# Nanobody swaps against a helical face of S-adenosylmethionine decarboxylase

The site posed the problem of binding a surface rich in charged and polar side chains, which must give up water to meet a partner. Glutamates and asparagines lay near lysines and an arginine on a largely helical face, with a few nonpolar side chains among them. The target was S-adenosylmethionine decarboxylase from a Candidatus Aenigmatarchaeota archaeon, and the binder was a 118-residue nanobody. Nothing here was measured: the structures and effects on binding were computed, and are presumably sensible guesses.

Target sequence: MRNISREYEKEATIVLYECAKFPKDFKEMIEILNNIAELANVRIVSYCEHQHSNGAKSLAAIVEESNINLSEWLEYNTFIVRISSCNPNSNFEKVKSYLEKRLECKESKIDERKVQLYLNK

Starting nanobody: EVQLVESGGGLVQPGGSLRLSCAASGYSVDVYGSGWYRQAPGKGREFVAAINVADRTNYADSVKGRFTISRDNSKNTVYLQMNSLRAEDTAVYYCAAGLTSNLPPLYWGQGTQVTVSS

Predicted complex (target, then binder):
């Protein structure tokens, strides 16, 4: 029988549709990453960047509490952010609201889930 | 386009106060980090204060306790309240946007002169 831990991981996928203002370069991608981290109350440890053959940018970060991923889908005018954190004070709704304004999107969706952890015997 | 317009500079006596304003256009101040920098004659530009998108503030040691940065989202404006001014605070003060703890600003204003003299 598994014993439920008080700790759990929070995950969110935020999809921003019909964005009018994509980051111009990786400086702006990193600026967005840093602002997400401040709003989600997580600390960035390291990150890596990659520009795909179609010009779309990706940024993946390790945070103290888990990770953050940013992806551009230029052919669909769509930006996707995936966040995980074990910090219970993380606020993904503030991140969604920030991204809506920063990227000037017409619509966004957020899907959140809880990843339950279990104590070992 | 992004524009930052500073105002509120001037001449003030030691111990006096000034409030600098930075009116932003082309973006919302709640989605960029904002900051103030200053440059004294013959010196490099130095950090003064910052407020990030999560409303956390940071100050240079030389101004802690005397200066306060704030943001008014309804007016799209960032402020620097400067109290207990000293001669060494004399500088051109620049508003900046897009800075984070480990990235320099993306945008700069034109600057406003602050002179502290008796």
């Amino acid at each position: 029988m598994r014993n439920i831990s008080r700790e759990y991981e929070k995950e969110a996928t935020i999809v921003l549709y019909e964005c009018a203002k994509f980051p111009k370069d990786f400086k702006e991608m990193i600026e967005i990453l840093n602002n997400i981290a401040e709003l989600a109350n997580v600390r960035i440890v390291s990150y890596c960047e990659h520009q795909h053959s179609n010009g779309a940018k990706s940024l993946a970060a390790i945070v103290e509490e888990s990770n953050i991923n940013l992806s551009e889908w230029l052919e669909y005018n769509t930006f996707i952010v995936r966040i995980s954190s074990c910090n219970p004070n993380s606020n993904f709704e503030k991140v969604k609201s920030y991204l809506e304004k920063r990227l000037e999107c017409k619509e966004s969706k957020i899907d959140e889930r809880k990843v339950q952890l279990y104590l070992n015997k | 386009e992004v524009q930052l317009v500073e105002s509120g500079g001037g001449l003030v006596q030691p111990g006096g106060s000034l409030r600098l304003s930075c009116a932003a256009s082309g973006y919302s101040v709640d989605v960029y980090g904002s900051g103030w920098y200053r440059q004294a004659p013959g010196k490099g530009r130095e950090f003064v204060a910052a407020i990030n998108v999560a409303d956390r503030t940071n100050y240079a040691d030389s101004v802690k306790g005397r200066f306060t940065i704030s943001r008014d989202n309804s007016k799209n404006t960032v402020y620097l309240q400067m109290n207990s001014l000293r001669a060494e605070d004399t500088a051109v003060y620049y508003c900046a946007a897009g800075l984070t703890s480990n990235l320099p600003p993306l945008y700069w204003g034109q600057g406003t002169q602050v002179t502290v003299s008796s």

Residues were numbered sequentially along each chain, not by an antibody scheme. In the starting model, CDR1 lay against target Glu31, Tyr98, Lys101 and Arg102. CDR2 covered target Asn35, Glu38, Leu39 and Asn41, and CDR3 met target Ile30, Glu31 and Asn34. A script chose the swaps, and each variant was built on and compared with the best design so far, called the working design.

## CDR1 and its neighbours along the helices

The swap p.Tyr32Phe in CDR1 was predicted to be deleterious. Phenylalanine rested against target Glu31 and Arg102 as tyrosine had, and the backbone of binder Gly26 gained a hydrogen bond to target Lys21. These contacts did not explain the decline, although the missing hydroxyl may have suited such charged surroundings.

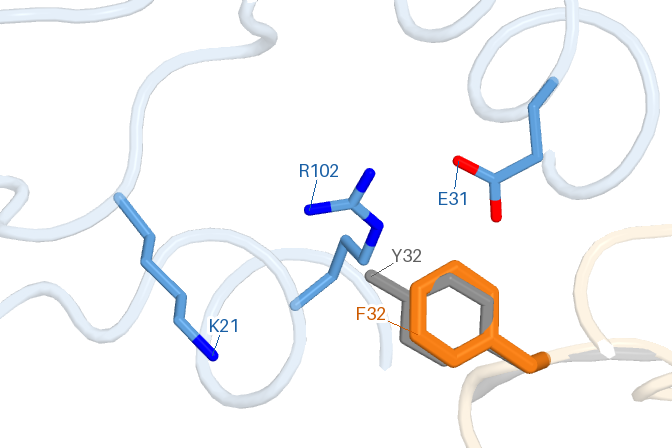
The p.Tyr32Phe swap, with the old side chain in gray, the new one in orange, and target Lys21, Glu31 and Arg102 in blue. The close-ups each come from a single predicted structure, whose polar contacts are dashed; the description keeps to bonds found in a majority of the models.

In CDR2, p.Val53Pro was predicted to be strongly deleterious. Valine had nestled against target Asn35 and Leu39, whereas the proline variant could not be placed reliably on the target. Proline restricts the backbone and removes its amide hydrogen, so it may have distorted the loop.

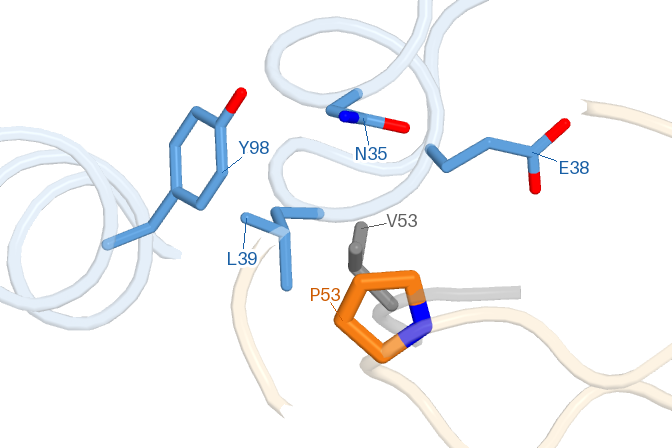
The p.Val53Pro variant laid onto the earlier design's pose, with target Asn35, Glu38, Leu39 and Tyr98.

A variant pairing p.Asp30Glu in CDR1 with p.Leu106Gln in CDR3 was predicted to be deleterious. The longer acid at binder position 30 kept the salt bridge to target Lys101, while position 106 traded packing against target Glu31 for a hydrogen bond to it. That bond may have been worth less than leucine's nonpolar contact, but the effects of the two swaps could not be separated.

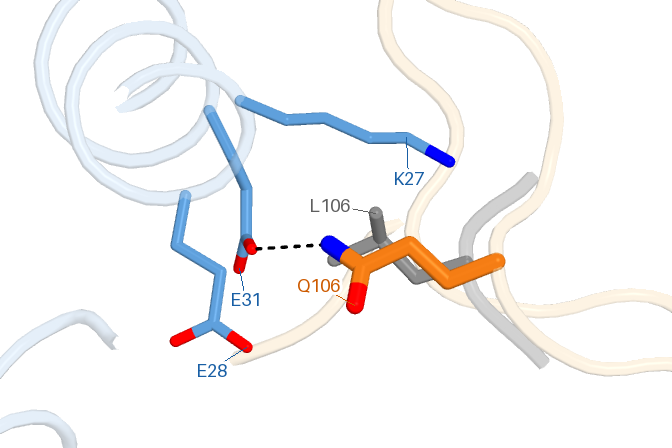
The p.Leu106Gln swap beside target Lys27, Glu28 and Glu31.

For p.Tyr32Trp, the prediction was strongly deleterious. Tyrosine had fitted against target Glu31 and Arg102, but tryptophan left the arrangement of the complex uncertain. Its larger ring may have been hard to accommodate there. The starting nanobody remained the working design.

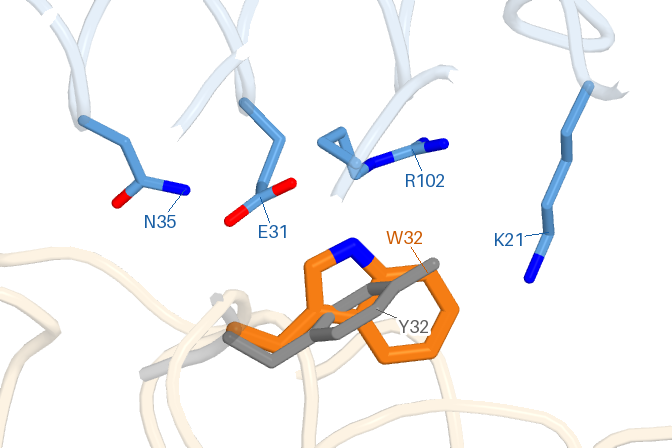
The p.Tyr32Trp swap with target Lys21, Glu31, Asn35 and Arg102.

## The edge of CDR2

The swap p.Thr57Ile was predicted to be beneficial and entered the working design. Neither threonine nor the similarly branched but nonpolar isoleucine made lasting contact with the target. Elsewhere, binder Tyr32 gained a hydrogen bond to target Lys21, and binder Asn102 lost its bond to target Asn34. An indirect effect on loop shape was possible, but the contacts offered no clear explanation.

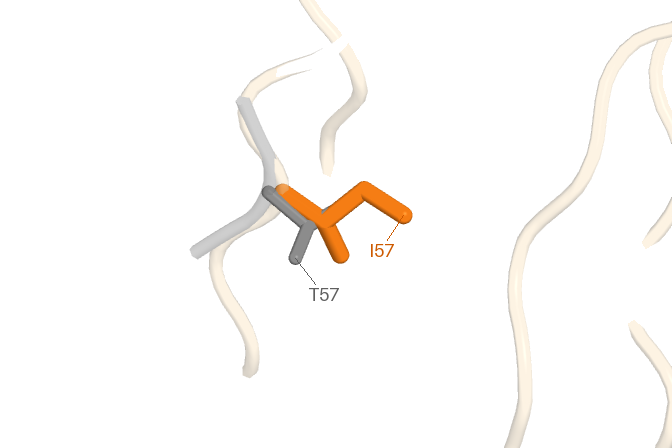
The p.Thr57Ile swap, with no target residue near enough to be drawn.

## Around target Ile30 and Glu31

In CDR3, p.Leu103Arg was predicted to be neutral and was not kept. Leucine had lain against target Lys27, Ile30 and Glu31, while arginine touched only Ile30. Its aliphatic stem may have replaced enough of leucine's surface to make little difference.

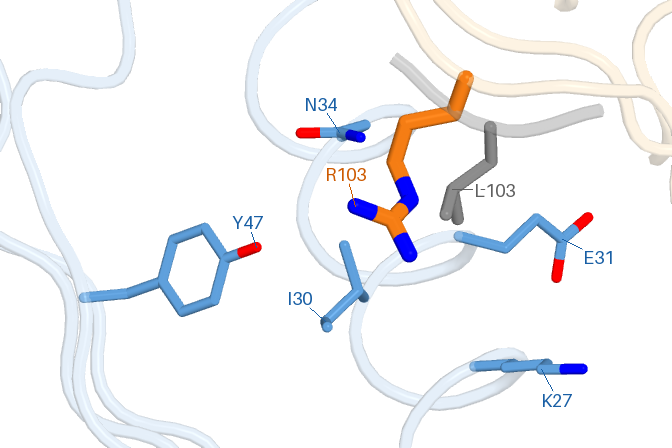
The p.Leu103Arg swap near target Lys27, Ile30, Glu31, Asn34 and Tyr47.

The prediction for p.Thr100Ile was neutral, so threonine stayed. It had packed against target Glu31 and Asn34 and hydrogen-bonded to the latter, whereas isoleucine leaned on target Lys27 and Glu31. Binder Leu106 gained contact with target Glu28, but binder Leu103 lost touch with target Ile30 and Glu31. The gains and losses may have roughly cancelled.

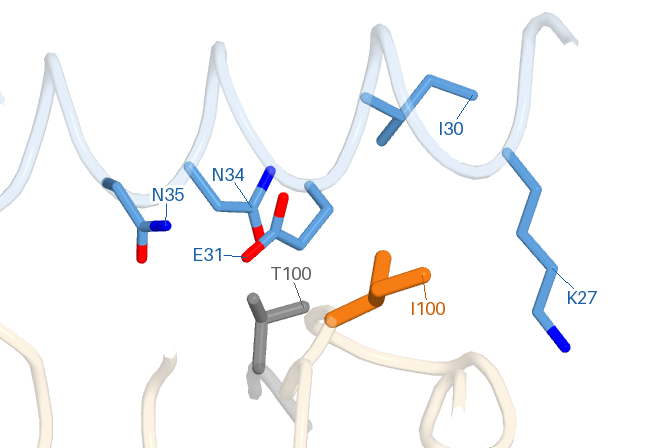
The p.Thr100Ile swap with target Lys27, Ile30, Glu31, Asn34 and Asn35.

Also in CDR3, p.Gly98Met was predicted to be strongly deleterious. Glycine had only grazed target Glu31, and with methionine no dependable binding mode emerged. The loop may have needed either glycine's small size or its backbone freedom.

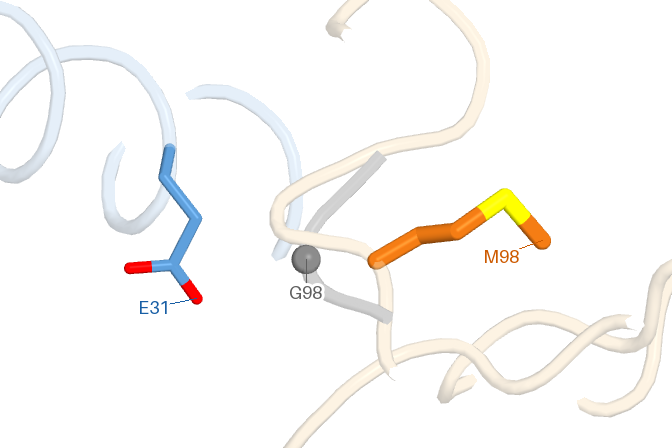
The p.Gly98Met swap next to target Glu31.

Back in CDR1, p.Tyr32Arg was predicted to be strongly deleterious and was set aside. Tyrosine had hydrogen-bonded to target Lys21 and rested on target Glu31 and Arg102. The arginine variant had no trustworthy placement, so its contacts could not explain the result. Repulsion from the nearby basic residues was one possibility.

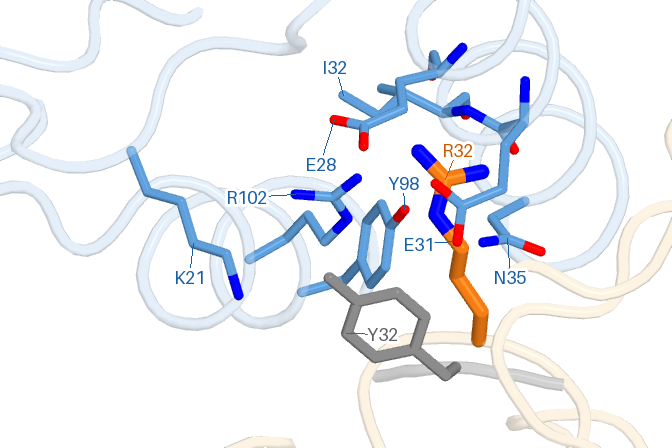
The p.Tyr32Arg variant laid onto the earlier design's pose, with target residues including Lys21, Glu28, Glu31 and Arg102.

## CDR3 from target Tyr47 to Glu28

Together, p.Leu99Ile and p.Asn102Ile were predicted to be beneficial, and both were carried forward. Neither old side chain had held a steady contact in the working design. Binder Ile99 now brushed target Asn34, and binder Ile102 settled against target Ile30, Asn34 and Tyr47.

Binder Ser101 also gained backbone and side-chain hydrogen bonds to target Asn34, as binder Thr100 lost its own. The bond to target Lys21 passed from binder Tyr32 to the Gly26 backbone, and binder Leu103 left target Glu31. Covering the nonpolar surface of target Ile30 and Tyr47 was a plausible source of the gain, though neither swap was tested alone.

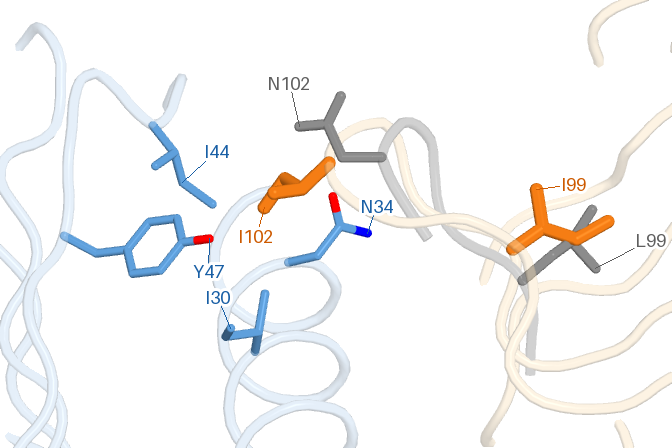
The p.Asn102Ile and p.Leu99Ile swaps with target Ile30, Asn34, Ile44 and Tyr47.

A strongly deleterious effect was predicted for p.Leu106Ala. Leucine had stretched across target Lys27, Glu28 and Glu31, but alanine made no lasting contact. Backbone hydrogen bonds from binder Gly26 to target Lys21 and from binder Ser101 to target Asn34 also disappeared. Charged side chains have nonpolar stems, and leucine probably helped seat the loop by covering them.

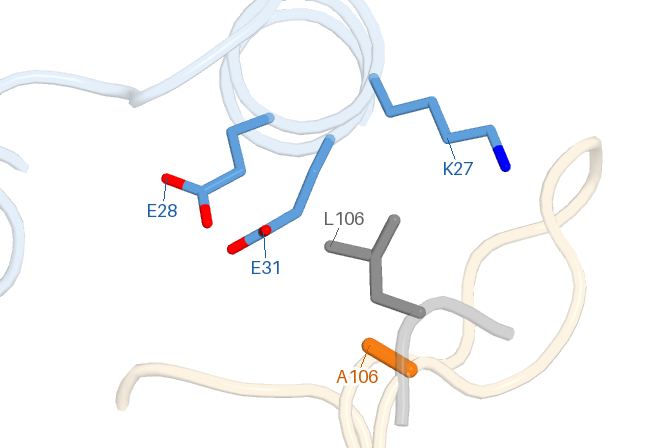
The p.Leu106Ala swap facing target Lys27, Glu28 and Glu31.

The variant with p.Leu103Phe was predicted to be deleterious. Leucine had touched target Lys27 and Ile30, while phenylalanine kept only Ile30, and the backbone bond from binder Ser101 to target Asn34 was lost. Since arginine had earlier been tolerated with Ile30 alone, the rigid ring may have mattered more than the missing Lys27 contact.

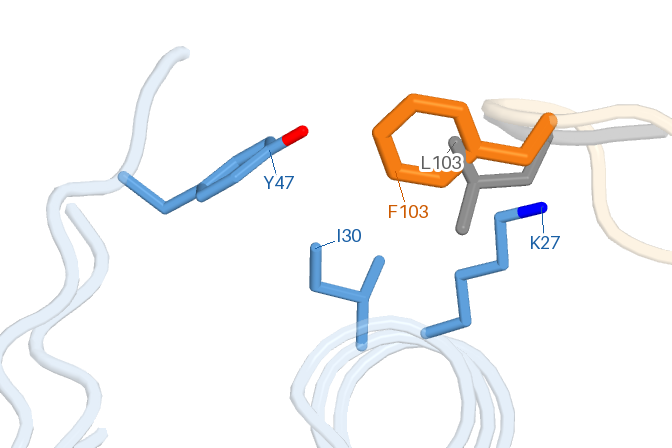
The p.Leu103Phe swap beside target Lys27, Ile30 and Tyr47.

Combining the reversion p.Ile99Leu with p.Tyr107Glu was predicted to be deleterious, leaving the working design unchanged. Binder position 99 lost its light touch on target Asn34, and position 107 lost its hydrogen bond to target Glu28. Binder Tyr32 regained its bond to target Lys21, but binder Gly26 and Ser101 lost their backbone bonds, and binder Ile102 parted from target Tyr47. Target Glu28 may have repelled the new glutamate, though the reversion could also have contributed.

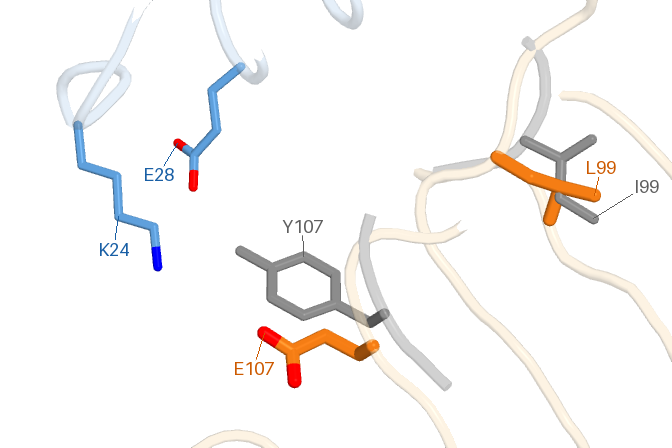
The p.Tyr107Glu and p.Ile99Leu swaps with target Lys24 and Glu28.

## Binder position 32 in CDR1

Tried on the current working design, p.Tyr32Arg was predicted to be beneficial and was kept. Tyrosine had packed against target Glu31 and Arg102 and hydrogen-bonded to the latter. Arginine still lay along target Glu31 and formed salt bridges with it and target Glu28, which apparently outweighed the like charge of target Arg102 nearby. The backbone of binder Val31 gained a hydrogen bond to target Asn35, while target Glu38 lost its hydrogen bond with binder Asn52 and its salt bridge with binder Arg56.

The same swap had been predicted to be strongly deleterious before p.Leu99Ile and p.Asn102Ile were present. The altered CDR3 may have seated the nanobody so that arginine could reach the glutamates.

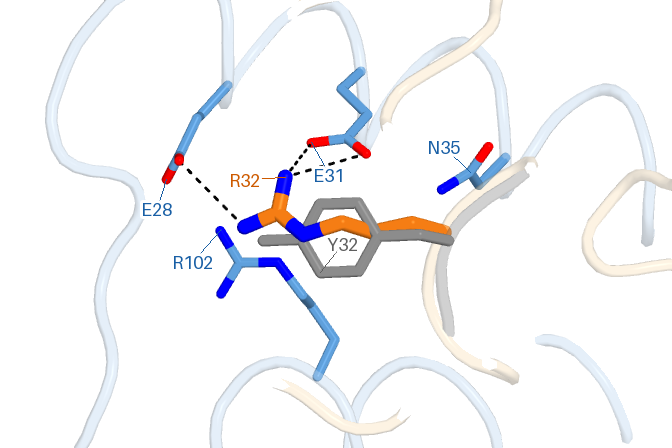
The p.Tyr32Arg swap among target Glu28, Glu31, Asn35 and Arg102.

At the same position, p.Arg32Asn was predicted to be strongly deleterious. The salt bridges to target Glu28 and Glu31 vanished, and asparagine only skimmed target Glu31 and Asn35. Binder Gly26 and Val31 lost their backbone hydrogen bonds, and Val31 came away from target Arg102. The short, uncharged amide probably supplied neither arginine's charge pairing nor tyrosine's packing.

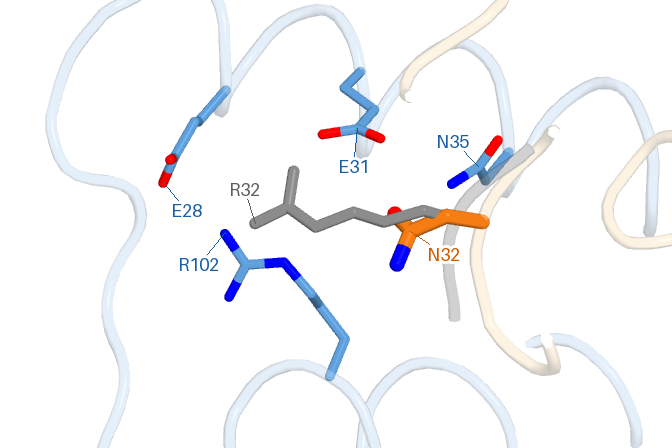
The p.Arg32Asn swap with target Glu28, Glu31, Asn35 and Arg102.

## CDR2 and the middle of CDR3

The pair p.Asp55Gly and p.Ile102Asn was predicted to be strongly deleterious and was not adopted. Binder Asp55 had made no consistent target contact, while binder Ile102 had covered target Ile30 and Tyr47. With both changed, the nanobody could not be positioned with confidence. Lost nonpolar packing, a looser CDR2, or both could have been responsible.

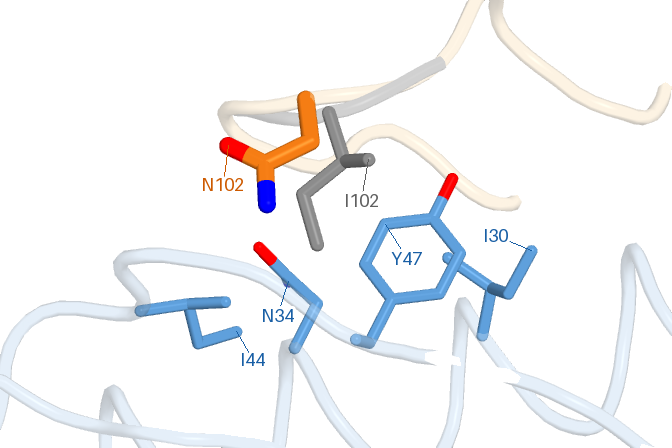
The p.Ile102Asn swap, with the variant laid onto the earlier design's pose, near target Ile30, Asn34, Ile44 and Tyr47.

## The whole interface

The best design carried p.Tyr32Arg, p.Thr57Ile, p.Leu99Ile and p.Asn102Ile. Together these were predicted to be strongly beneficial relative to the start, and the interface was modelled with confidence.

Final nanobody: EVQLVESGGGLVQPGGSLRLSCAASGYSVDVRGSGWYRQAPGKGREFVAAINVADRINYADSVKGRFTISRDNSKNTVYLQMNSLRAEDTAVYYCAAGITSILPPLYWGQGTQVTVSS

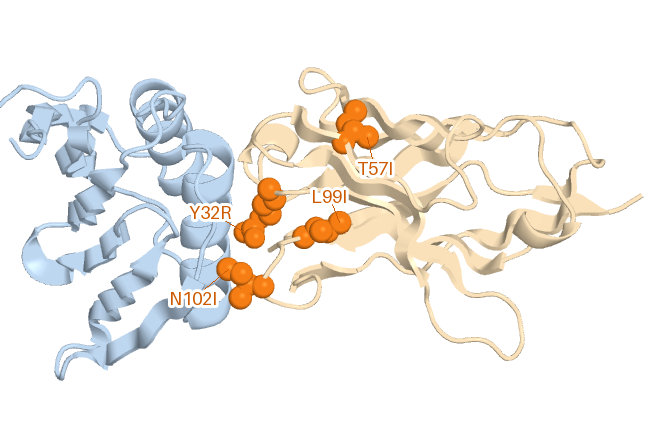
The whole final complex, with the target in pale blue, the binder in pale orange, and side chains that differ from the start as orange spheres.

The predictions favored aliphatic packing from CDR3: binder Ile102, introduced alongside Ile99, on target Ile30 and Tyr47; binder Leu103 on target Lys27 and Ile30; and binder Leu106 across target Lys27, Glu28 and Glu31. Hydrogen bonds flanked this packing, from binder Ser101 to target Asn34 and from binder Tyr107 to target Lys24 and Glu28. With that CDR3 in place, they favored a long, positive side chain at binder position 32 to pair with target Glu28 and Glu31. The best design also retained binder Asp30 opposite target Lys101 and compact nonpolar residues at binder positions 31, 53 and 54, while Ile57 helped without steady contact.

The predictions argued against proline at binder position 53, bulk at 98, phenylalanine at 103 and a shortened side chain at 106. Less certainly, because they came in paired swaps, they disfavored asparagine at 102, glutamine at 106 and glutamate at 107. At position 32 they disfavored phenylalanine, tryptophan and asparagine, and even arginine until CDR3 carried Ile99 and Ile102.